# Fitting a minibinder to the S23 ribosomal protein

A surface that mixes oily and charged side chains poses an awkward chemical problem. Covering the oily groups is favorable, but it can strip water from neighboring charges, which then need new partners. This helical site on the bacterial S23 ribosomal protein presented just such a mixture.

Target sequence: MAQDLDIWKDARSLCRVVFAVTSKGLFCRDYRFKDQIRASSGSIMDNIAEGFERGGNKEFIQFLAIAEGPCGETRSQAYRAFDFKYIKQEDLREILDRTMSLSKRISGFISYLKKSTYKGSKYANPKP

Starting minibinder, 67 residues: DSSLRELRAEFLAGLRNAPSRFSPEEVEQIRRALDRSRDIREVFRLMRRILRANGFKSLHDFFLAAQ

Predicted structure:
Amino acid sequence: MAQDLDIWKDARSLCRVVFAVTSKGLFCRDYRFKDQIRASSGSIMDNIAEGFERGGNKEFIQFLAIAEGPCGETRSQAYRAFDFKYIKQEDLREILDRTMSLSKRISGFISYLKKSTYKGSKYANPKP
Amino acid sequence: DSSLRELRAEFLAGLRNAPSRFSPEEVEQIRRALDRSRDIREVFRLMRRILRANGFKSLHDFFLAAQ
Repeated sequence: MAQDLDIWKDARSLCRVVFAVTSKGLFCRDYRFKDQIRASSGSIMDNIAEGFERGGNKEFIQFLAIAEGPCGETRSQAYRAFDFKYIKQEDLREILDRTMSLSKRISGFISYLKKSTYKGSKYANPKP
Repeated sequence: DSSLRELRAEFLAGLRNAPSRFSPEEVEQIRRALDRSRDIREVFRLMRRILRANGFKSLHDFFLAAQ
């Protein structure tokens, strides 16, 4: 199974968790904040997807690195949601665990791609 | 490969859930184009191109609306 697709699927799964917690209780009534955290988590999967569309490992690495910022942003927002009593401790723990796992997987995949670039990358295609 | 096949199926299911925006004929044409795609880059490029042409900003926006 391709490592790149697994990372995108993990990011999408995080988005589903964020959608679920923001669709109920007091959180769903805080429209600005729910839109913020939904957008932050969505940016993770969308930056990974944009990296796929680009033609080379260098550009793919750039978008993977860009996706790391929204990981941290989502994590910070999860703490804020917990402090506001919008989510329970187990929801916070799940979002923290998923965003930390994503950060580690993205960093590992960047390292993998850097090694592949010097020996002929499997993602190095001519740009259209 | 089975993961990419599952992604194609989920995307097509999302299109079918919006019948006022995508006719069955359009969905079948898209399915055939996705089946011709040879790797993850071509699949994602095609999906994002279809979504942009139909008013979606991103894959996240599409899958969120399909929920």

None of these binders was made or tested; all structures and outcomes were computed. A script chose the swaps, applying each set to the best design so far, called the reference.

## 1. R41P and F63Y

The R41P and F63Y swaps greatly boosted predicted affinity. In the binder's third helix, Pro41 only grazed target Phe52, as arginine had. In its fourth, Tyr63 kept phenylalanine's contacts with target Trp8 and Arg12. Elsewhere, binder Leu7 replaced Leu4 against target Leu5, and binder Arg52 lost its salt bridge to target Glu53. These contacts did not explain so large a gain. The candidate became the reference.

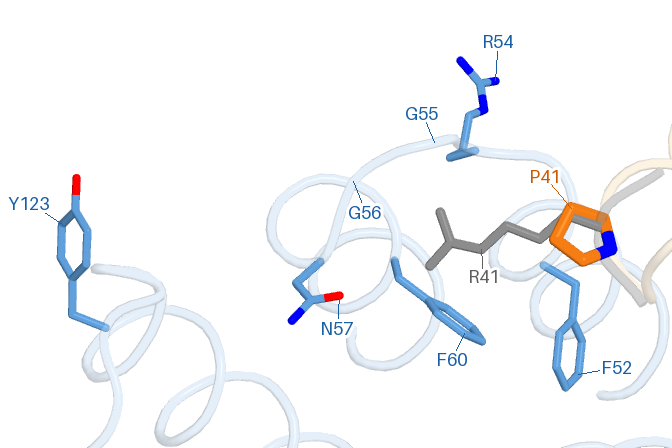
R41P, with the old side chain gray, the new one orange, and target residues including Phe52, Arg54 and Gly55 blue. Throughout, dashed lines are the polar contacts of just the one model drawn; only those that persist from model to model count as bonds in the text.

## 2. E10K and L59I

With E10K and L59I, the complex was predicted to form far less readily. Binder Glu10 had paired with target Arg12, while binder Leu59 had rested against target Trp8. No reliable bound arrangement emerged. Lysine facing arginine plausibly turned attraction into repulsion, although isoleucine's branching may also have mattered. Neither swap was kept.

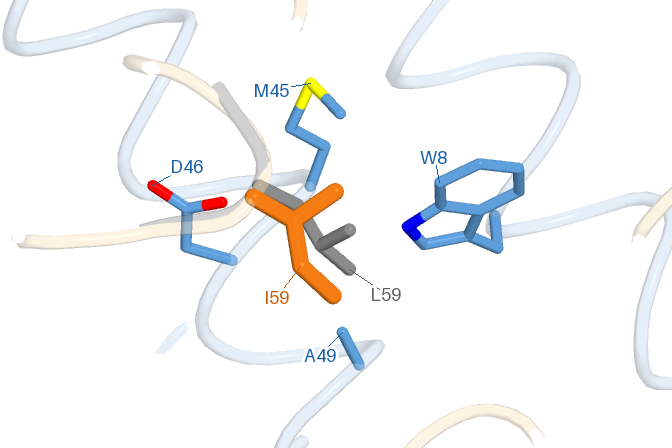
L59I overlaid on the reference pose, beside target Trp8, Met45, Asp46 and Ala49.

## 3. F44K, R45S and R48D

Next came F44K, R45S and R48D, which badly hurt predicted binding. Binder Phe44 had nestled among target Leu5, Trp8, Ala49 and Phe52, and both binder arginines had engaged target Glu53. The candidate could not be placed confidently, probably because it offered a charge to an oily patch and an acid to an acidic one. The reference stood.

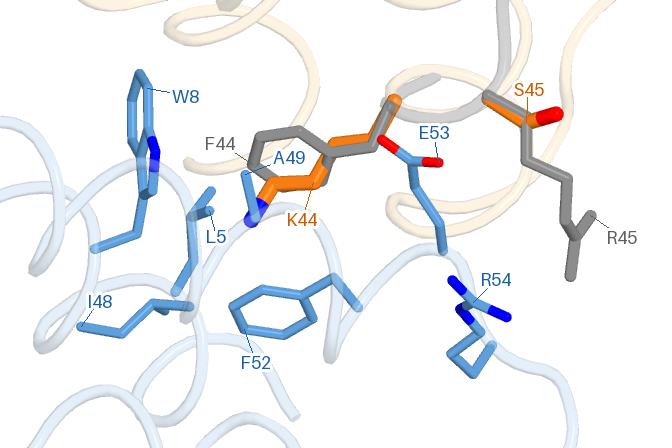
F44K and R45S overlaid on the reference pose, near target Trp8, Phe52 and Glu53.

## 4. R48D and L59E

R48D and L59E rendered the binder far less potent in the predictions. Binder Arg48 had formed salt bridges with target Glu50 and Glu53, and binder Leu59 had touched target Trp8. The new geometry was uncertain, but adding carboxylates near an acidic stretch of the target likely caused repulsion. Both swaps were dropped.

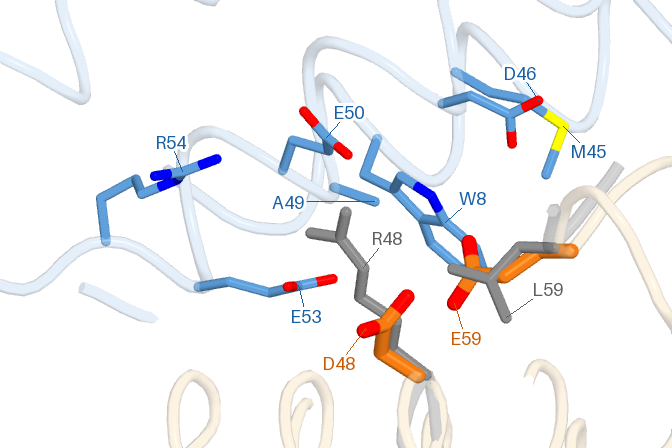
L59E and R48D overlaid on the reference pose, near target Asp46, Glu50 and Glu53.

## 5. P41N, F44Y and Q67N

The candidate carrying P41N, F44Y and Q67N showed a large loss of predicted affinity and was discarded. It found no convincing placement. Binder Pro41 and Gln67 had only brushed the target, so suspicion fell on Phe44, where an added hydroxyl might have been costly to bury. The other swaps could not be ruled out.

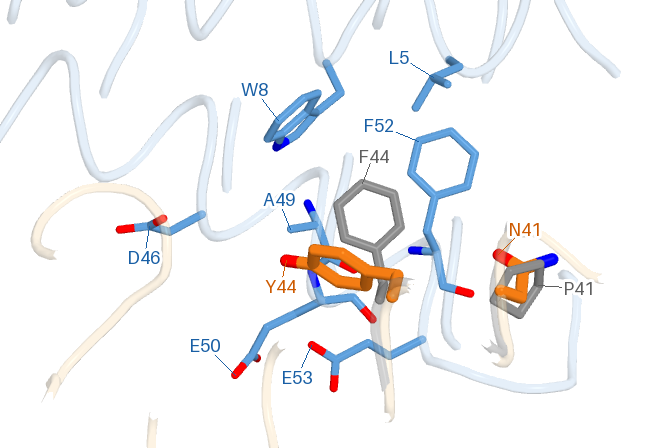
F44Y and P41N overlaid on the reference pose, near target Leu5, Trp8, Ala49 and Phe52.

## 6. E10D, N54H and L64Q

The binder was altered by E10D, N54H and L64Q, and its predicted grip tightened. The shorter Asp10 preserved the salt bridge to target Arg12, and Gln64 lay against target Phe19 as leucine had. Binder position 54 made no lasting contact either way, while binder Leu59 left target Trp8. Nothing here clearly explained the gain, but all three swaps entered the reference.

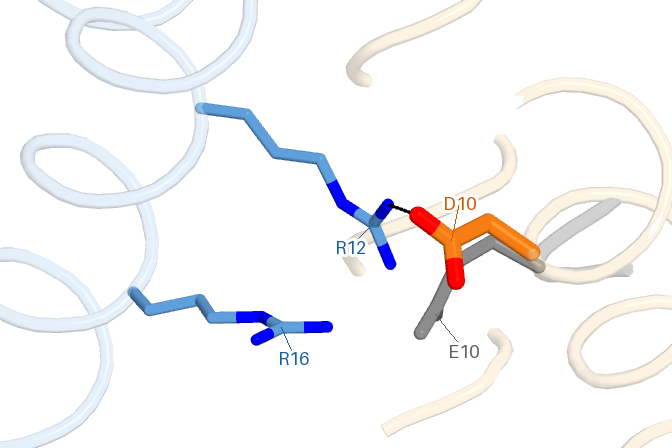
E10D with target Arg12 and Arg16.

## 7. S58F and L59V

The S58F and L59V swaps compromised predicted affinity and were not kept. In the reference, the binder's loop residue Ser58 and the backbone of Leu59 both hydrogen-bonded to target Asp46. Phe58, lacking a hydroxyl, merely leaned on that aspartate, and Val59 hardly reached it. Binder His60 gained a hydrogen bond to the same aspartate but lost target Cys15 and Arg38, apparently a poor trade.

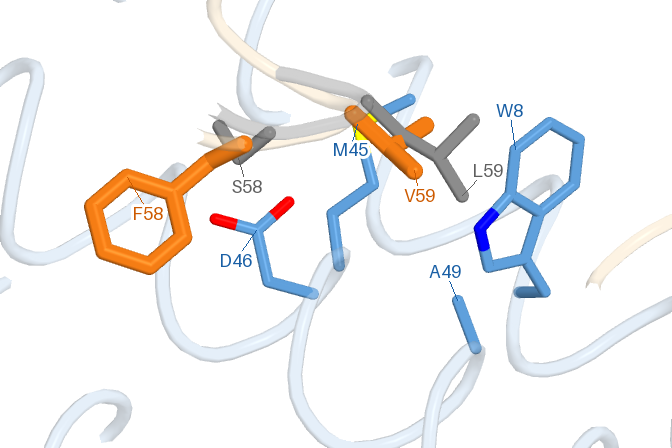
L59V and S58F with target Trp8, Met45, Asp46 and Ala49.

## 8. E26D and L59F

After E26D and L59F, the complex was expected to form about as readily as before. Binder position 26, in the second helix, had no steady target partner. Phe59 retained the backbone hydrogen bond to target Asp46 and reached target Ala49, while target Met45 exchanged binder His60 for Tyr63. The ring seemed to fit without a clear benefit, and the reference stayed unchanged.

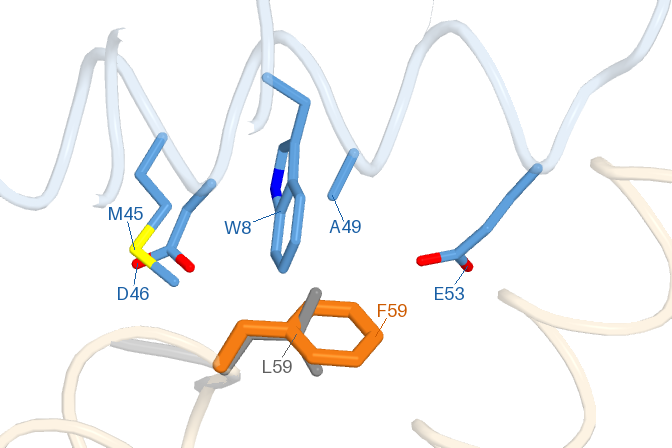
L59F with target Trp8, Met45, Asp46, Ala49 and Glu53.

## 9. L7F and L59E

Then came L7F and L59E, which severely hurt modelled binding. Binder Phe7 covered target Leu5 and Trp8, as leucine had. Binder Glu59 touched target Ala49, but lost the backbone hydrogen bond and brought negative charge close to target Asp46 and Glu53. Repulsion was the likelier culprit, echoing candidate 4. Neither swap survived.

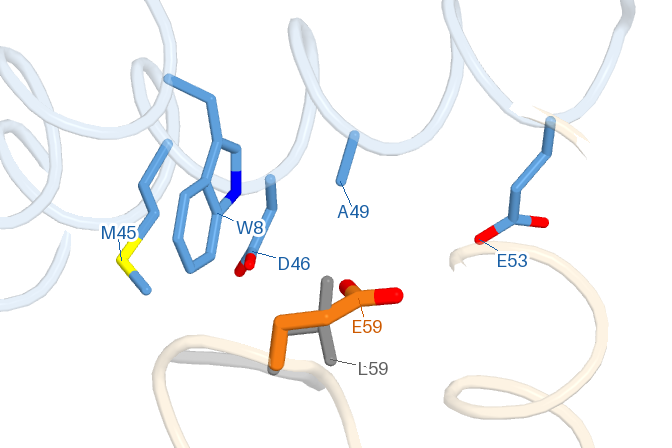
L59E with target residues including Asp46, Ala49 and Glu53.

## 10. R48Y and S58Y

R48Y and S58Y left the binder with far lower predicted potency than the reference. Binder Tyr48 contacted target Ala49 and Glu53 and hydrogen-bonded to the backbone of target Asp46, but a neutral ring could not reproduce arginine's salt bridges. Binder Tyr58 only skimmed that aspartate, and the hydrogen bonds from positions 58 and 59 disappeared. These polar losses probably outweighed the new contacts, and the candidate was set aside.

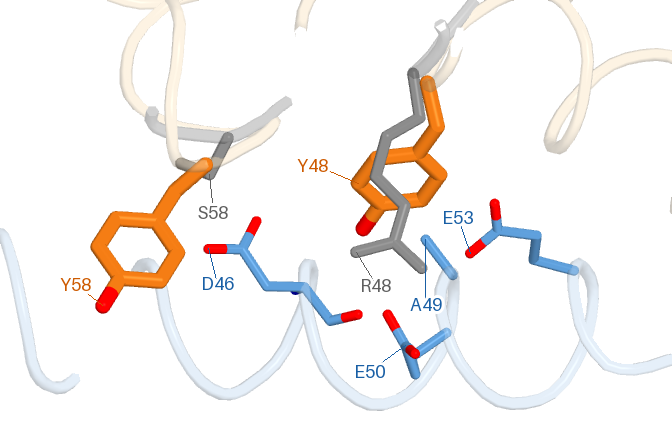
R48Y and S58Y with target Asp46, Ala49, Glu50 and Glu53.

## 11. S3M and H60Y

The S3M and H60Y candidate gave a steep drop in computed affinity and went no further. Binder Met3 settled against target Ala2 and Leu5, which serine had scarcely touched. Binder Tyr60 kept histidine's partners, including target Gly42 and Met45, but neighboring Leu59 lost its backbone hydrogen bond to target Asp46. The larger ring may have nudged the binder's fourth helix, though the contacts hardly explained the size of the drop.

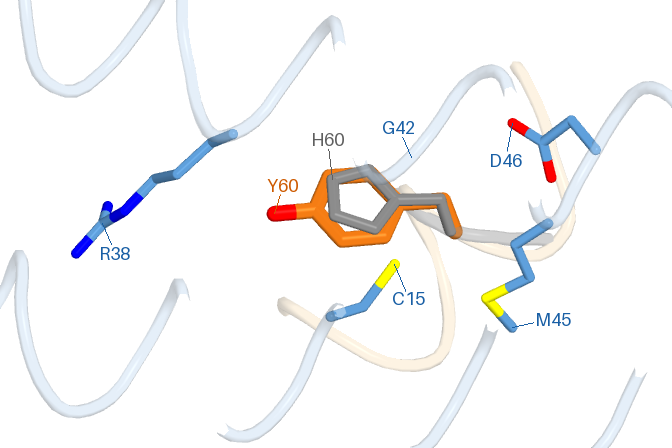
H60Y with target Cys15, Arg38, Gly42, Met45 and Asp46.

## 12. R45Y and S58H

The binder received R45Y and S58H, which loosened its predicted grip. Tyr45 still lay against target Glu53 but lacked arginine's hydrogen bond to that residue's backbone. His58 gave up serine's bond to target Asp46, and binder Leu59 lost its own. As in candidates 7 and 10, binder His60 left target Cys15 and Arg38, suggesting that a ring at position 58 displaced this segment. The reference was retained.

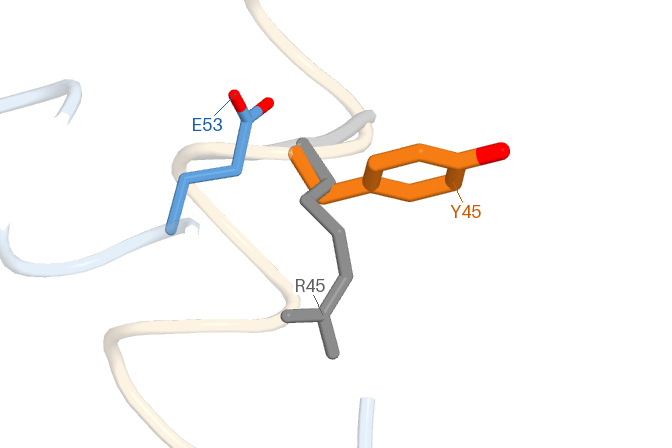
R45Y with target Glu53.

## 13. I40P and L59F

The I40P and L59F swaps boosted predicted affinity, and both joined the reference. Pro40 kept isoleucine's contacts with target Leu5 and Phe52, Phe59 again reached target Ala49, and binder Ser3 and Leu4 closed onto target Leu5. Proline often suits the start of a helix and may have steadied the binder's third. The even result with L59F in candidate 8 pointed toward I40P, although neither swap was tried alone.

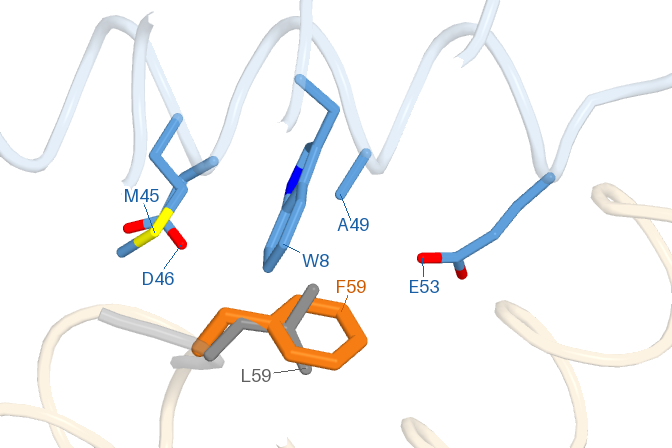
L59F beside target residues including Trp8, Asp46 and Ala49.

## 14. S3A, R38D and D39T

With S3A, R38D and D39T, the modelled complex formed much less readily, and its geometry was unreliable. Binder Ser3 had touched target Leu5, whereas the binder's loop residues Arg38 and Asp39 had no persistent target contacts. Changing that loop might have disturbed the adjoining helix, but the contacts left the cause open. The swaps were discarded.

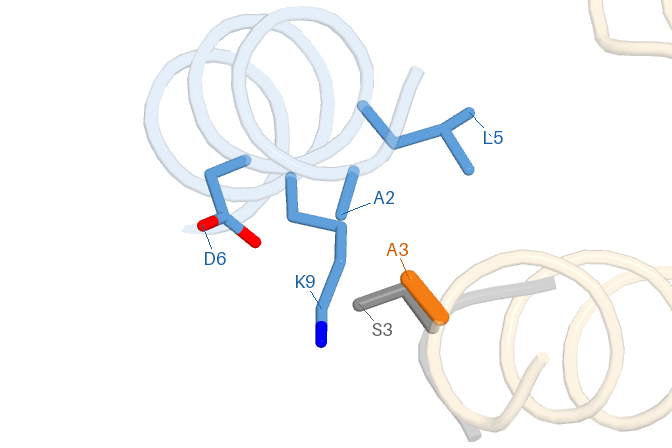
S3A with target Ala2, Leu5, Asp6 and Lys9.

## 15. E6H, F44H and F59K

Consider E6H, F44H and F59K, which sharply hurt predicted binding and left no trustworthy bound structure. Binder Glu6 had formed a salt bridge with target Lys9, while binder Phe44 and Phe59 had covered nonpolar surface around target Ala49. Removing the acid and making both oily positions more polar could each have contributed. The reference held.

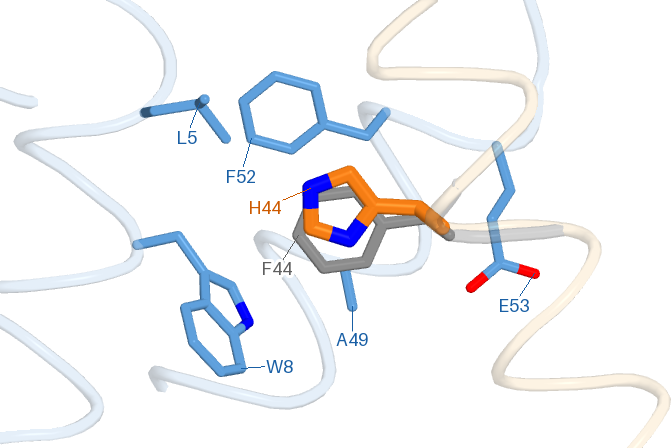
F44H overlaid on the reference pose, near target Leu5, Trp8, Ala49 and Phe52.

## 16. L7N and R48Q

L7N and R48Q made the binder much less potent by prediction, and neither was kept. Binder Leu7 had rested on target Trp8, and binder Arg48 had paired with target Glu53. No dependable placement emerged, but neutral amides presumably supplied neither leucine's oily surface nor arginine's charge.

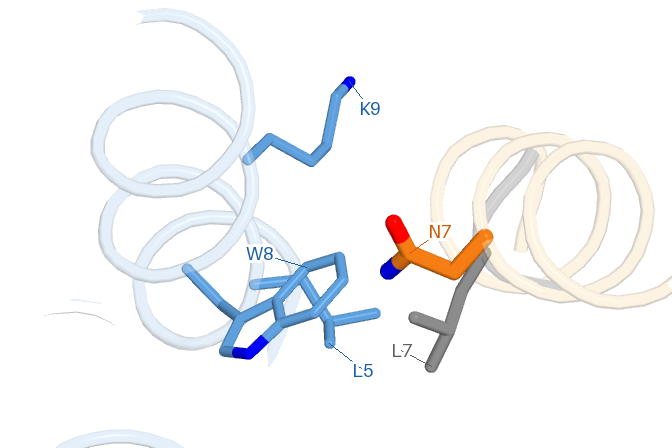
L7N overlaid on the reference pose, near target Leu5, Trp8 and Lys9.

## What the target wants from a binder

Candidate 13 was the best design overall, with predicted binding far better than the start. It carried E10D, I40P, R41P, N54H, L59F, F63Y and L64Q.

Final sequence: DSSLRELRADFLAGLRNAPSRFSPEEVEQIRRALDRSRDPPEVFRLMRRILRAHGFKSFHDFYQAAQ

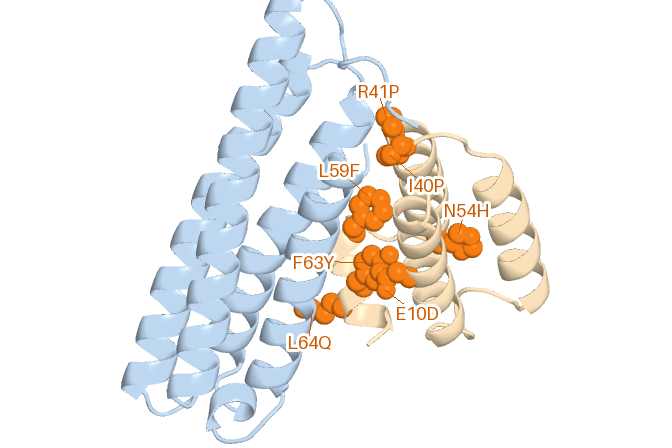
The final complex, with the target pale blue, the binder pale orange, and side chains that differ from the start as orange spheres.

The predictions favored a nonpolar center, with binder Phe44 against target Leu5, Trp8, Ala49 and Phe52, surrounded by binder Leu7, Pro40 and Tyr63. Binder position 59 accepted leucine or phenylalanine, and glutamine at 64 sufficed against target Phe19.

Around that center, they favored complementary charges: acids at binder positions 6 and 10 for target Lys9 and Arg12, and arginines at 45 and 48 for target Glu53. Target Asp46 was best served by hydrogen bonds from the binder's small Ser58 and the backbone at 59 and 60, with His60 lying against target Arg38 and Gly42.

Because swaps always came in groups, the warnings remain inferences. The predictions disfavored candidates with more polar residues at binder positions 7 or 44, lysine at 10, a replacement for arginine at 45 or 48, a ring at 58, a charge at 59, or tyrosine at 60.